Interviewer: The target is an SDR family oxidoreductase from an Actinomycetes bacterium.

Target sequence: MPAALVTGASRRIGLAAAAVRALERDGWEVVTAGFPRSDVGEAREVDIQADISEPDAPARIFDAAGDVTALIMAHAHSEHGGVVSTSVEDFDRHIAVNARGSMLLMAEFARRFRGERGSIVSYTSDAVIDEVGYGASKGALDRITIAAAIELAPLGITVNALNPGPVDTGWMTPNLSAQIEERTPLGRLGRPEDSAELVAFLCSPGGGWITGQILRCDGGISLL

Starting minibinder: RRYKYRGREYDFDELFRVLLFSPSADEDDFEVVDDDDDDDEDDEEEEEILRELIHLISKGLLVV

Predicted complex (target, then binder):
Amino acid sequence: MPAALVTGASRRIGLAAAAVRALERDGWEVVTAGFPRSDVGEAREVDIQADISEPDAPARIFDAAGDVTALIMAHAHSEHGGVVSTSVEDFDRHIAVNARGSMLLMAEFARRFRGERGSIVSYTSDAVIDEVGYGASKGALDRITIAAAIELAPLGITVNALNPGPVDTGWMTPNLSAQIEERTPLGRLGRPEDSAELVAFLCSPGGGWITGQILRCDGGISLL
Amino acid sequence: RRYKYRGREYDFDELFRVLLFSPSADEDDFEVVDDDDDDDEDDEEEEEILRELIHLISKGLLVV
């Protein structure tokens, strides 16, 4: 029975939750990890609680998760800011969570990997305006993804990032929906399930020829 | 009509797009620029749409 680790899984809705459902549908055992929670309401219990900004958290996560052949990284830190306004502390936190934490998770996955086929998939973004920390950290993640794809290919591991674009979790009014319909080639915002289908495909045998890619799965909204 | 958000001015289409690709939003950062002489219903609808978009992003109900 194949097993997958999904990070960023602290909520019942959203990208990680949809990825978990799609993988479970395809017969994966899914182990979840998430940051211990301050948000009330729609919280989800995770199998492993960890703060990915801590340098030893990736190793602890994998010690608890056991053997997996897929790693889906949906964790992120985001805080707005420009070049002038972004503090050193805030910038460093974006790097620690979004870039370094992801790299260390990839490293632990690769060290422990013993199968013929593995898959690493992360969620990325090309946000720029007033997103210096977030955008820089996701840019670093993109570069790490490409490098890891080359390095880990001899182990049978593919490494990709997907950009889901804006994702509707079901709360838009008709007026907002009408504006979106006009501005999106495929006529709506993405839903968490749209990118989750791509995650599941990339983890399947069918996705085995795709590696090192930064994939937009956004209905074409970024083109307009 | 012009809107100010996080220190920059935008028209409706510009700000709508910026917000759609922003992982965070805060209504306290949003302001209508008072250089428009009319109270057009379209302007009021634009403002409402932008405030709704900000609200949904701020609550994690629209995710980037």

Designer: All structures and effects on binding described here come from computational prediction, not laboratory measurement.

Interviewer: The first step swaps the binder's L to I at position 20, P to E at 23 and L to I at 62. What happens?

Designer: It ranks about the same, so the starting design remains the incumbent. I20 keeps the target's P166 and I180 and adds L189. E23 gives up packing on the target's S78 but hydrogen-bonds to E131 and Y134. I62 trades the target's P166 for M172. These new contacts bring no net gain.

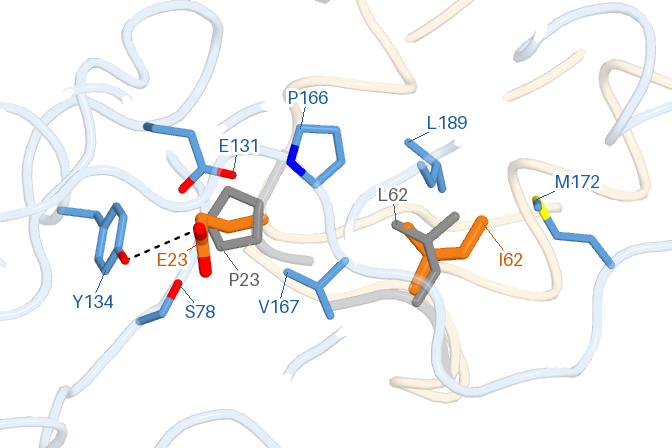
Binder swaps P to E at 23 and L to I at 62 near target S78, E131, Y134, M172 and L189, with old side chains gray, new ones orange and target residues blue. These views use one predicted model apiece and draw its polar contacts as dashes; the description keeps to bonds found in a majority of the models.

Interviewer: What about D to Y at position 13 with L to A at 20?

Designer: That ranks worse, with no reliable placement of the binder. Both sit in its first helix, where D13 forms a salt bridge with the target's R183 and L20 rests against P166 and I180. Tyrosine lacks the charge and alanine the reach, so either could be responsible.

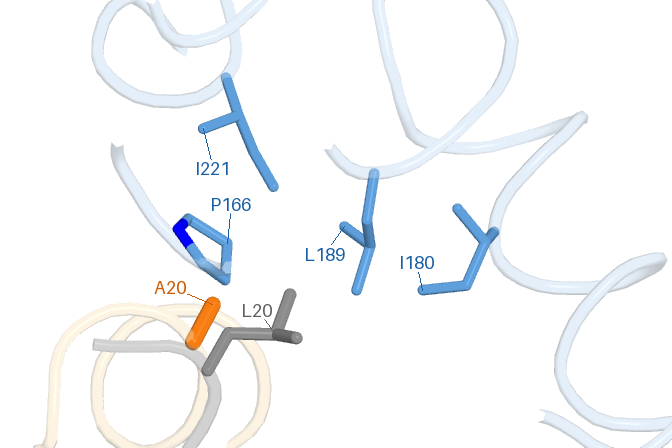
L to A at binder position 20, near target P166, I180, L189 and I221.

Interviewer: And Y to D at position 10 with L to Y at 53?

Designer: The pair is predicted to impair binding severely, and the pose is uncertain. L53, in the binder's second helix, lies against the target's L176, where a polar hydroxyl may fit poorly. Y10 only grazes the target's I129, but could support the binder's fold from its strand.

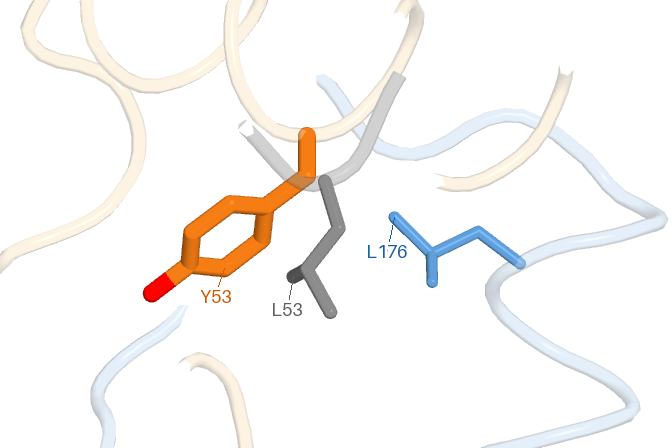
L to Y at binder position 53, overlaid on the earlier design's pose beside target L176.

Interviewer: How do D to E at position 29 and L to I at 61 fare?

Designer: The ranking hardly moves, and the incumbent stays. Either acid at 29 just brushes the target's H80. I61 shifts its packing from the target's W171 to G170, yet keeps both hydrogen bonds to T169. Those use the binder's backbone, which may explain the tolerance.

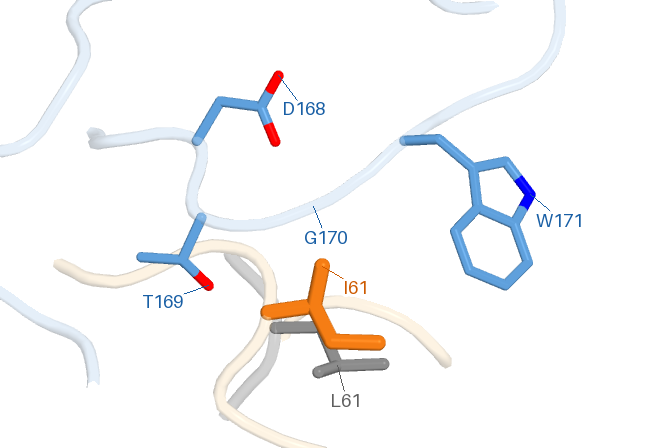
L to I at binder position 61, near target T169, G170 and W171.

Interviewer: Suppose we swap R to Y at position 6 and L to F at 53.

Designer: Predicted binding is essentially unchanged, so neither is kept. Y6 still lies against the target's H80, but loses arginine's hydrogen bond to it and the salt bridge with D130. F53 packs on the target's L176 as leucine does, suggesting room for a nonpolar ring.

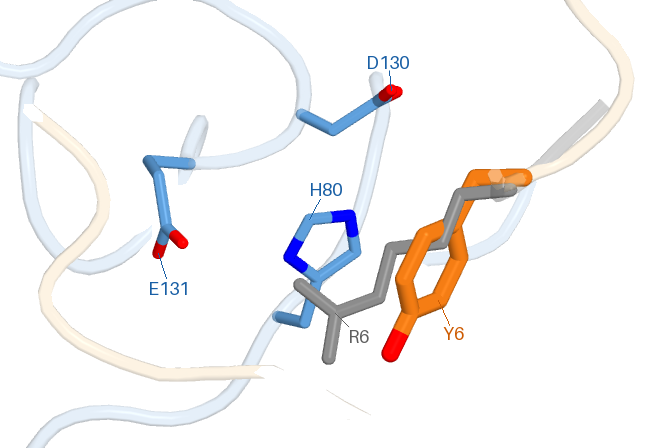
R to Y at binder position 6, near target H80, D130 and E131.

Interviewer: Next come F to Q at position 12, F to W at 21 and V to K at 63.

Designer: This variant ranks worse and has no dependable pose. In the incumbent, F12 covers the target's Q179, F21 nestles against P166, I221 and S222, and V63 pairs backbones with V167. Tryptophan may be too bulky, but losing the ring at 12 or adding charge at 63 could also matter.

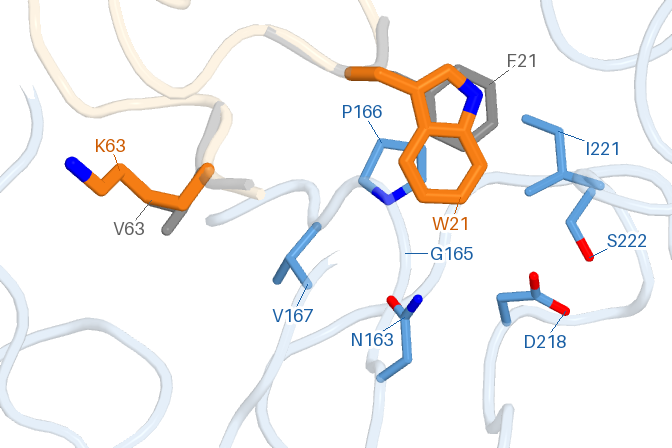
F to W at binder position 21 and V to K at 63, near target P166, V167, I221 and S222.

Interviewer: What of F to M at position 21 with L to K at 53?

Designer: It ranks far worse, without a trustworthy pose. Methionine replaces the flat ring beside the target's I221 with a flexible chain, while lysine brings charge to the contact with L176. Both plausibly weaken hydrophobic packing.

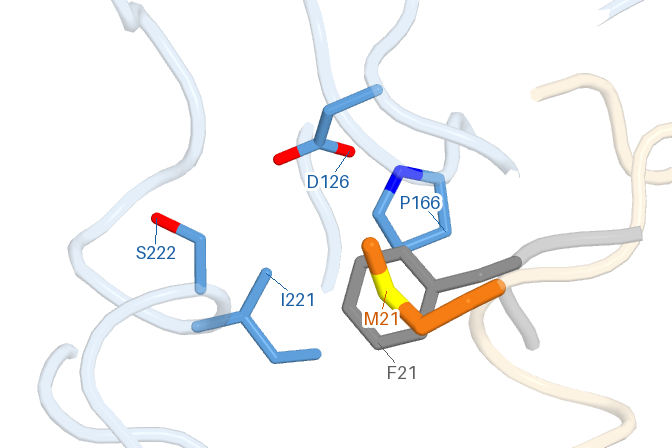
F to M at binder position 21, near target P166, I221 and S222.

Interviewer: Now take D to Q at position 13, L to E at 20 and P to H at 23.

Designer: Predicted binding suffers badly, and the binder's placement is unclear. Glutamine cannot keep the salt bridge to the target's R183, and histidine replaces a compact proline against S78, E131 and Y134. Burying glutamate by the target's nonpolar P166 and I180 is probably costly, though that swap isn't isolated.

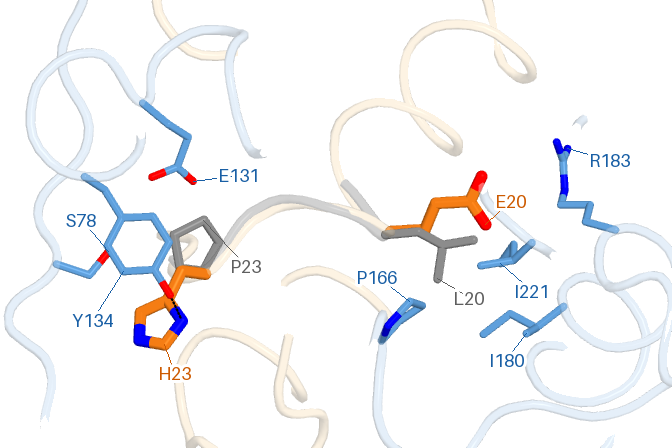
P to H at binder position 23 and L to E at 20, near target S78, E131, Y134, P166 and I180.

Interviewer: How about I to A at position 49 and V to T at 64?

Designer: That ranks better and becomes the incumbent. I49, in the second helix, presses on the target's N175 and Q179, whereas alanine only skims them. T64 keeps valine's contact with the target's P166. Elsewhere, the binder's F12 reaches R183, L20 reaches L189, and E45's backbone hydrogen-bonds to N175. Less bulk may let the helices settle, although threonine could contribute too.

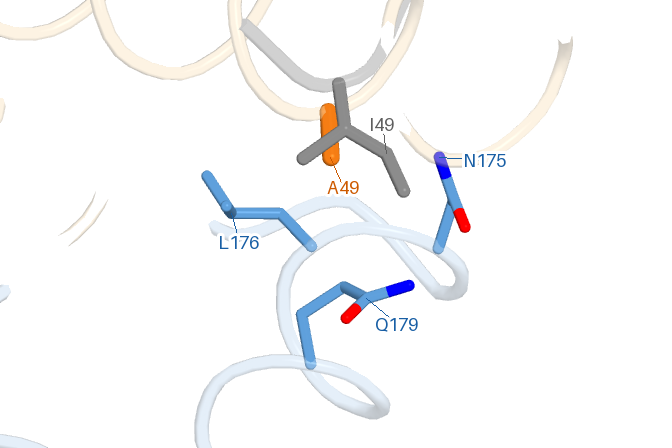
I to A at binder position 49, near target N175, L176 and Q179.

Interviewer: From there, what do S to T at position 24 and E to L at 45 do?

Designer: They are predicted to improve binding, and both carry forward. In a binder loop, S24 makes only glancing contact with the target's H80 and E131, while threonine, with its extra methyl, packs on S78. L45 retains the backbone hydrogen bond to the target's N175 and adds packing there. Either added contact could account for the gain.

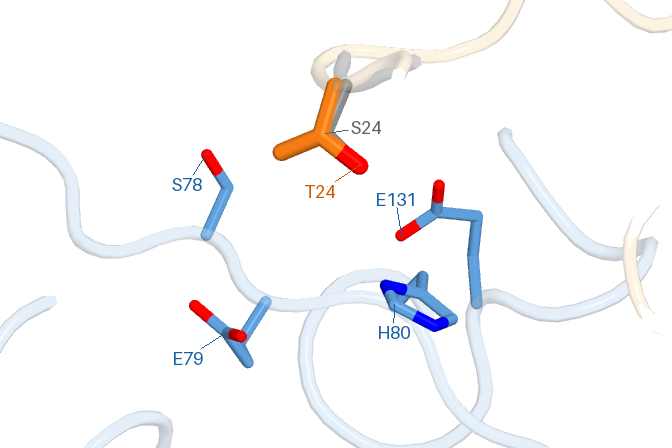
S to T at binder position 24, near target S78, H80 and E131.

Interviewer: Then D to E at position 42, K to E at 59 and L to K at 61?

Designer: The trio ranks better, giving a new incumbent. Position 42 has no lasting target contact either way, and E59 largely withdraws from the target's V40. K61 preserves the bonds to the target's T169 and the packing on W171, which lysine's long carbon chain can supply. The binder's E52 gains contacts with the target's T173 and L176, but the swapped residues' own contacts don't explain the improvement.

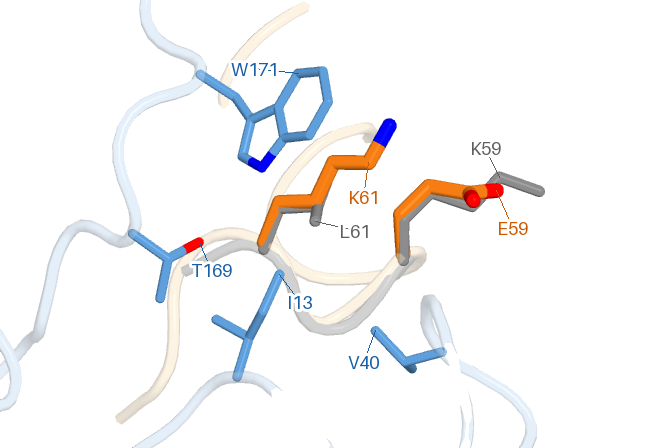
L to K at binder position 61 and K to E at 59, near target V40, T169 and W171.

Interviewer: What follows from P to A at position 23 and E to Q at 46?

Designer: The result is roughly a tie, so the incumbent holds. A23 keeps the target's Y134 and loses packing on S78 and E131, but its backbone, now with the NH that proline lacks, hydrogen-bonds to E131. Position 46 stays on the fringe of the target's Q179 and R183.

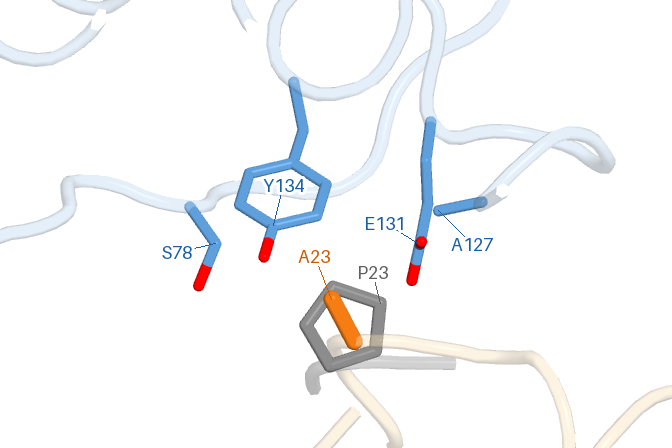
P to A at binder position 23, near target S78, E131 and Y134.

Interviewer: And Y to D at position 10 with F to L at 21?

Designer: That ranks far worse. L21 still meets the target's I221, but D10 has no stable target contact, and the binder's R6 loses H80 while L20 loses P166. Both steps with D10 fare badly, as do all three replacing F21, so the blame cannot be divided.

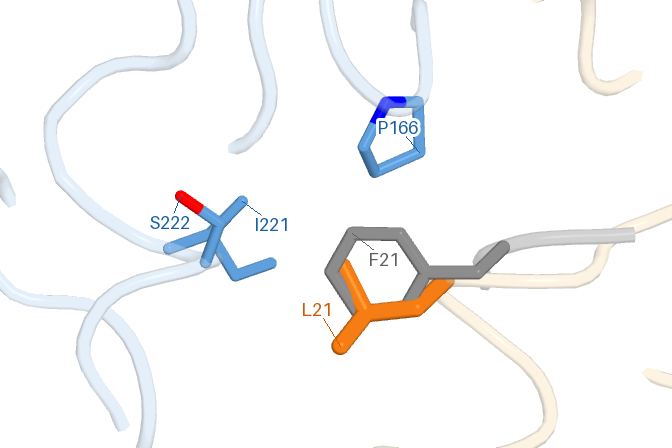
F to L at binder position 21, near target P166, I221 and S222.

Interviewer: Consider D to E at position 13, L to R at 20, S to A at 22 and E to N at 52.

Designer: Together they sharply impair predicted binding, leaving no credible pose. E13 keeps its charge, and S22 has little contact to lose. Likelier causes are arginine on the target's hydrophobic P166 and L189, or asparagine being too short to maintain E52's hydrogen bonds to the target's T173.

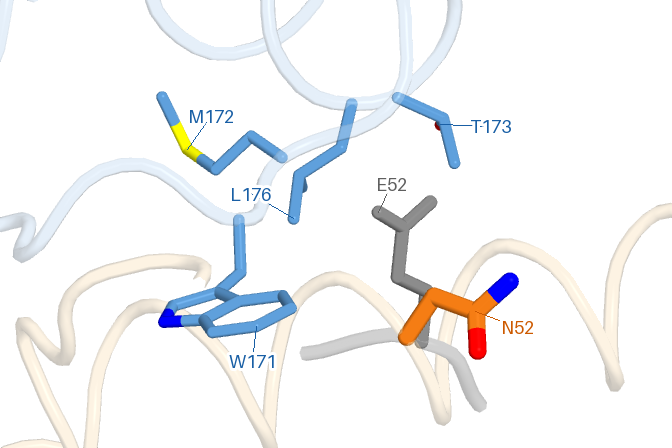
E to N at binder position 52, overlaid on the earlier design's pose near target M172, T173 and L176.

Interviewer: What about F to L at position 16, D to S at 40, E to Q at 46 and L to I at 62?

Designer: This set ranks better and is adopted. In the first helix, F16 spans the target's L176, Q179, I180 and R183, while leucine keeps only I180. The binder's A49 and L53 now pack on L176, perhaps using the freed space. I62 adds the target's M172 to its contact with L189. S40 makes no consistent contact, and Q46 remains peripheral. Since I62 and Q46 also appear in tied steps, L16 or S40 may matter more, but neither is isolated.

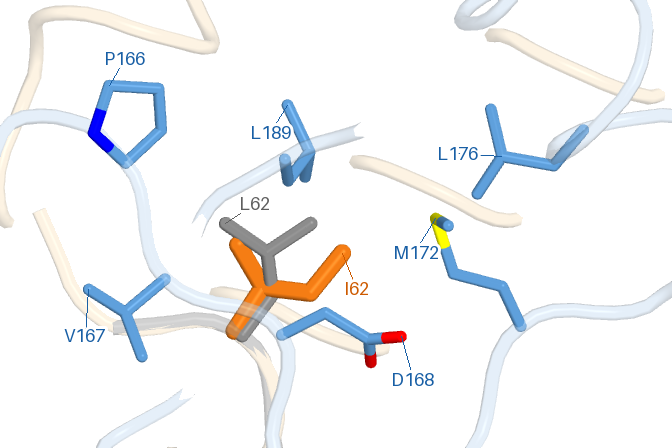
L to I at binder position 62, near target P166, M172 and L189.

Interviewer: Which design is best overall?

Designer: That latest incumbent, which combines the swaps from steps 9, 10, 11 and 15. It ranks far better than the start, with a confidently predicted interface.

Its sequence is: RRYKYRGREYDFDELLRVLLFSPTADEDDFEVVDDDDDDSEEDELQEEALRELIHLISEGKIVT

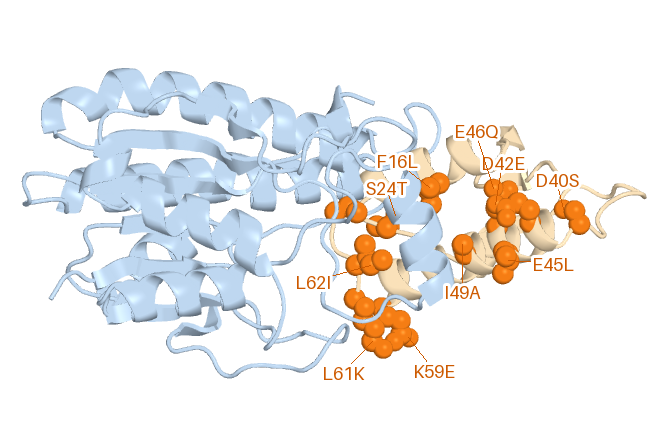
The final complex, with the target pale blue, the binder pale orange and side chains that differ from the start as orange spheres.

Interviewer: So what does this target want from a binder?

Designer: The predictions favor a hydrophobic center: leucine or isoleucine at binder position 20 against the target's P166, I180 and L189, phenylalanine at 21 against I221, and nonpolar residues at 53, 56 and 62 covering L176, W171, M172 and L189. More bulk isn't always favored, as the best design has smaller residues at 16 and 49, alongside added packing from T24 and L45.

Around that center, the best model pairs binder D13 with target R183, R8 with D130, and E52 with T173, while R17 hydrogen-bonds to the target's backbone around S222. Binder positions 61 and 63 bond through their backbones to T169 and V167, and 23 and 61 tolerate some variety.

With the caveat that every swap has companions, the predictions argue against charge at binder positions 20 and 53, shrinking L20, replacing F21, giving up D13, or putting aspartate at 10.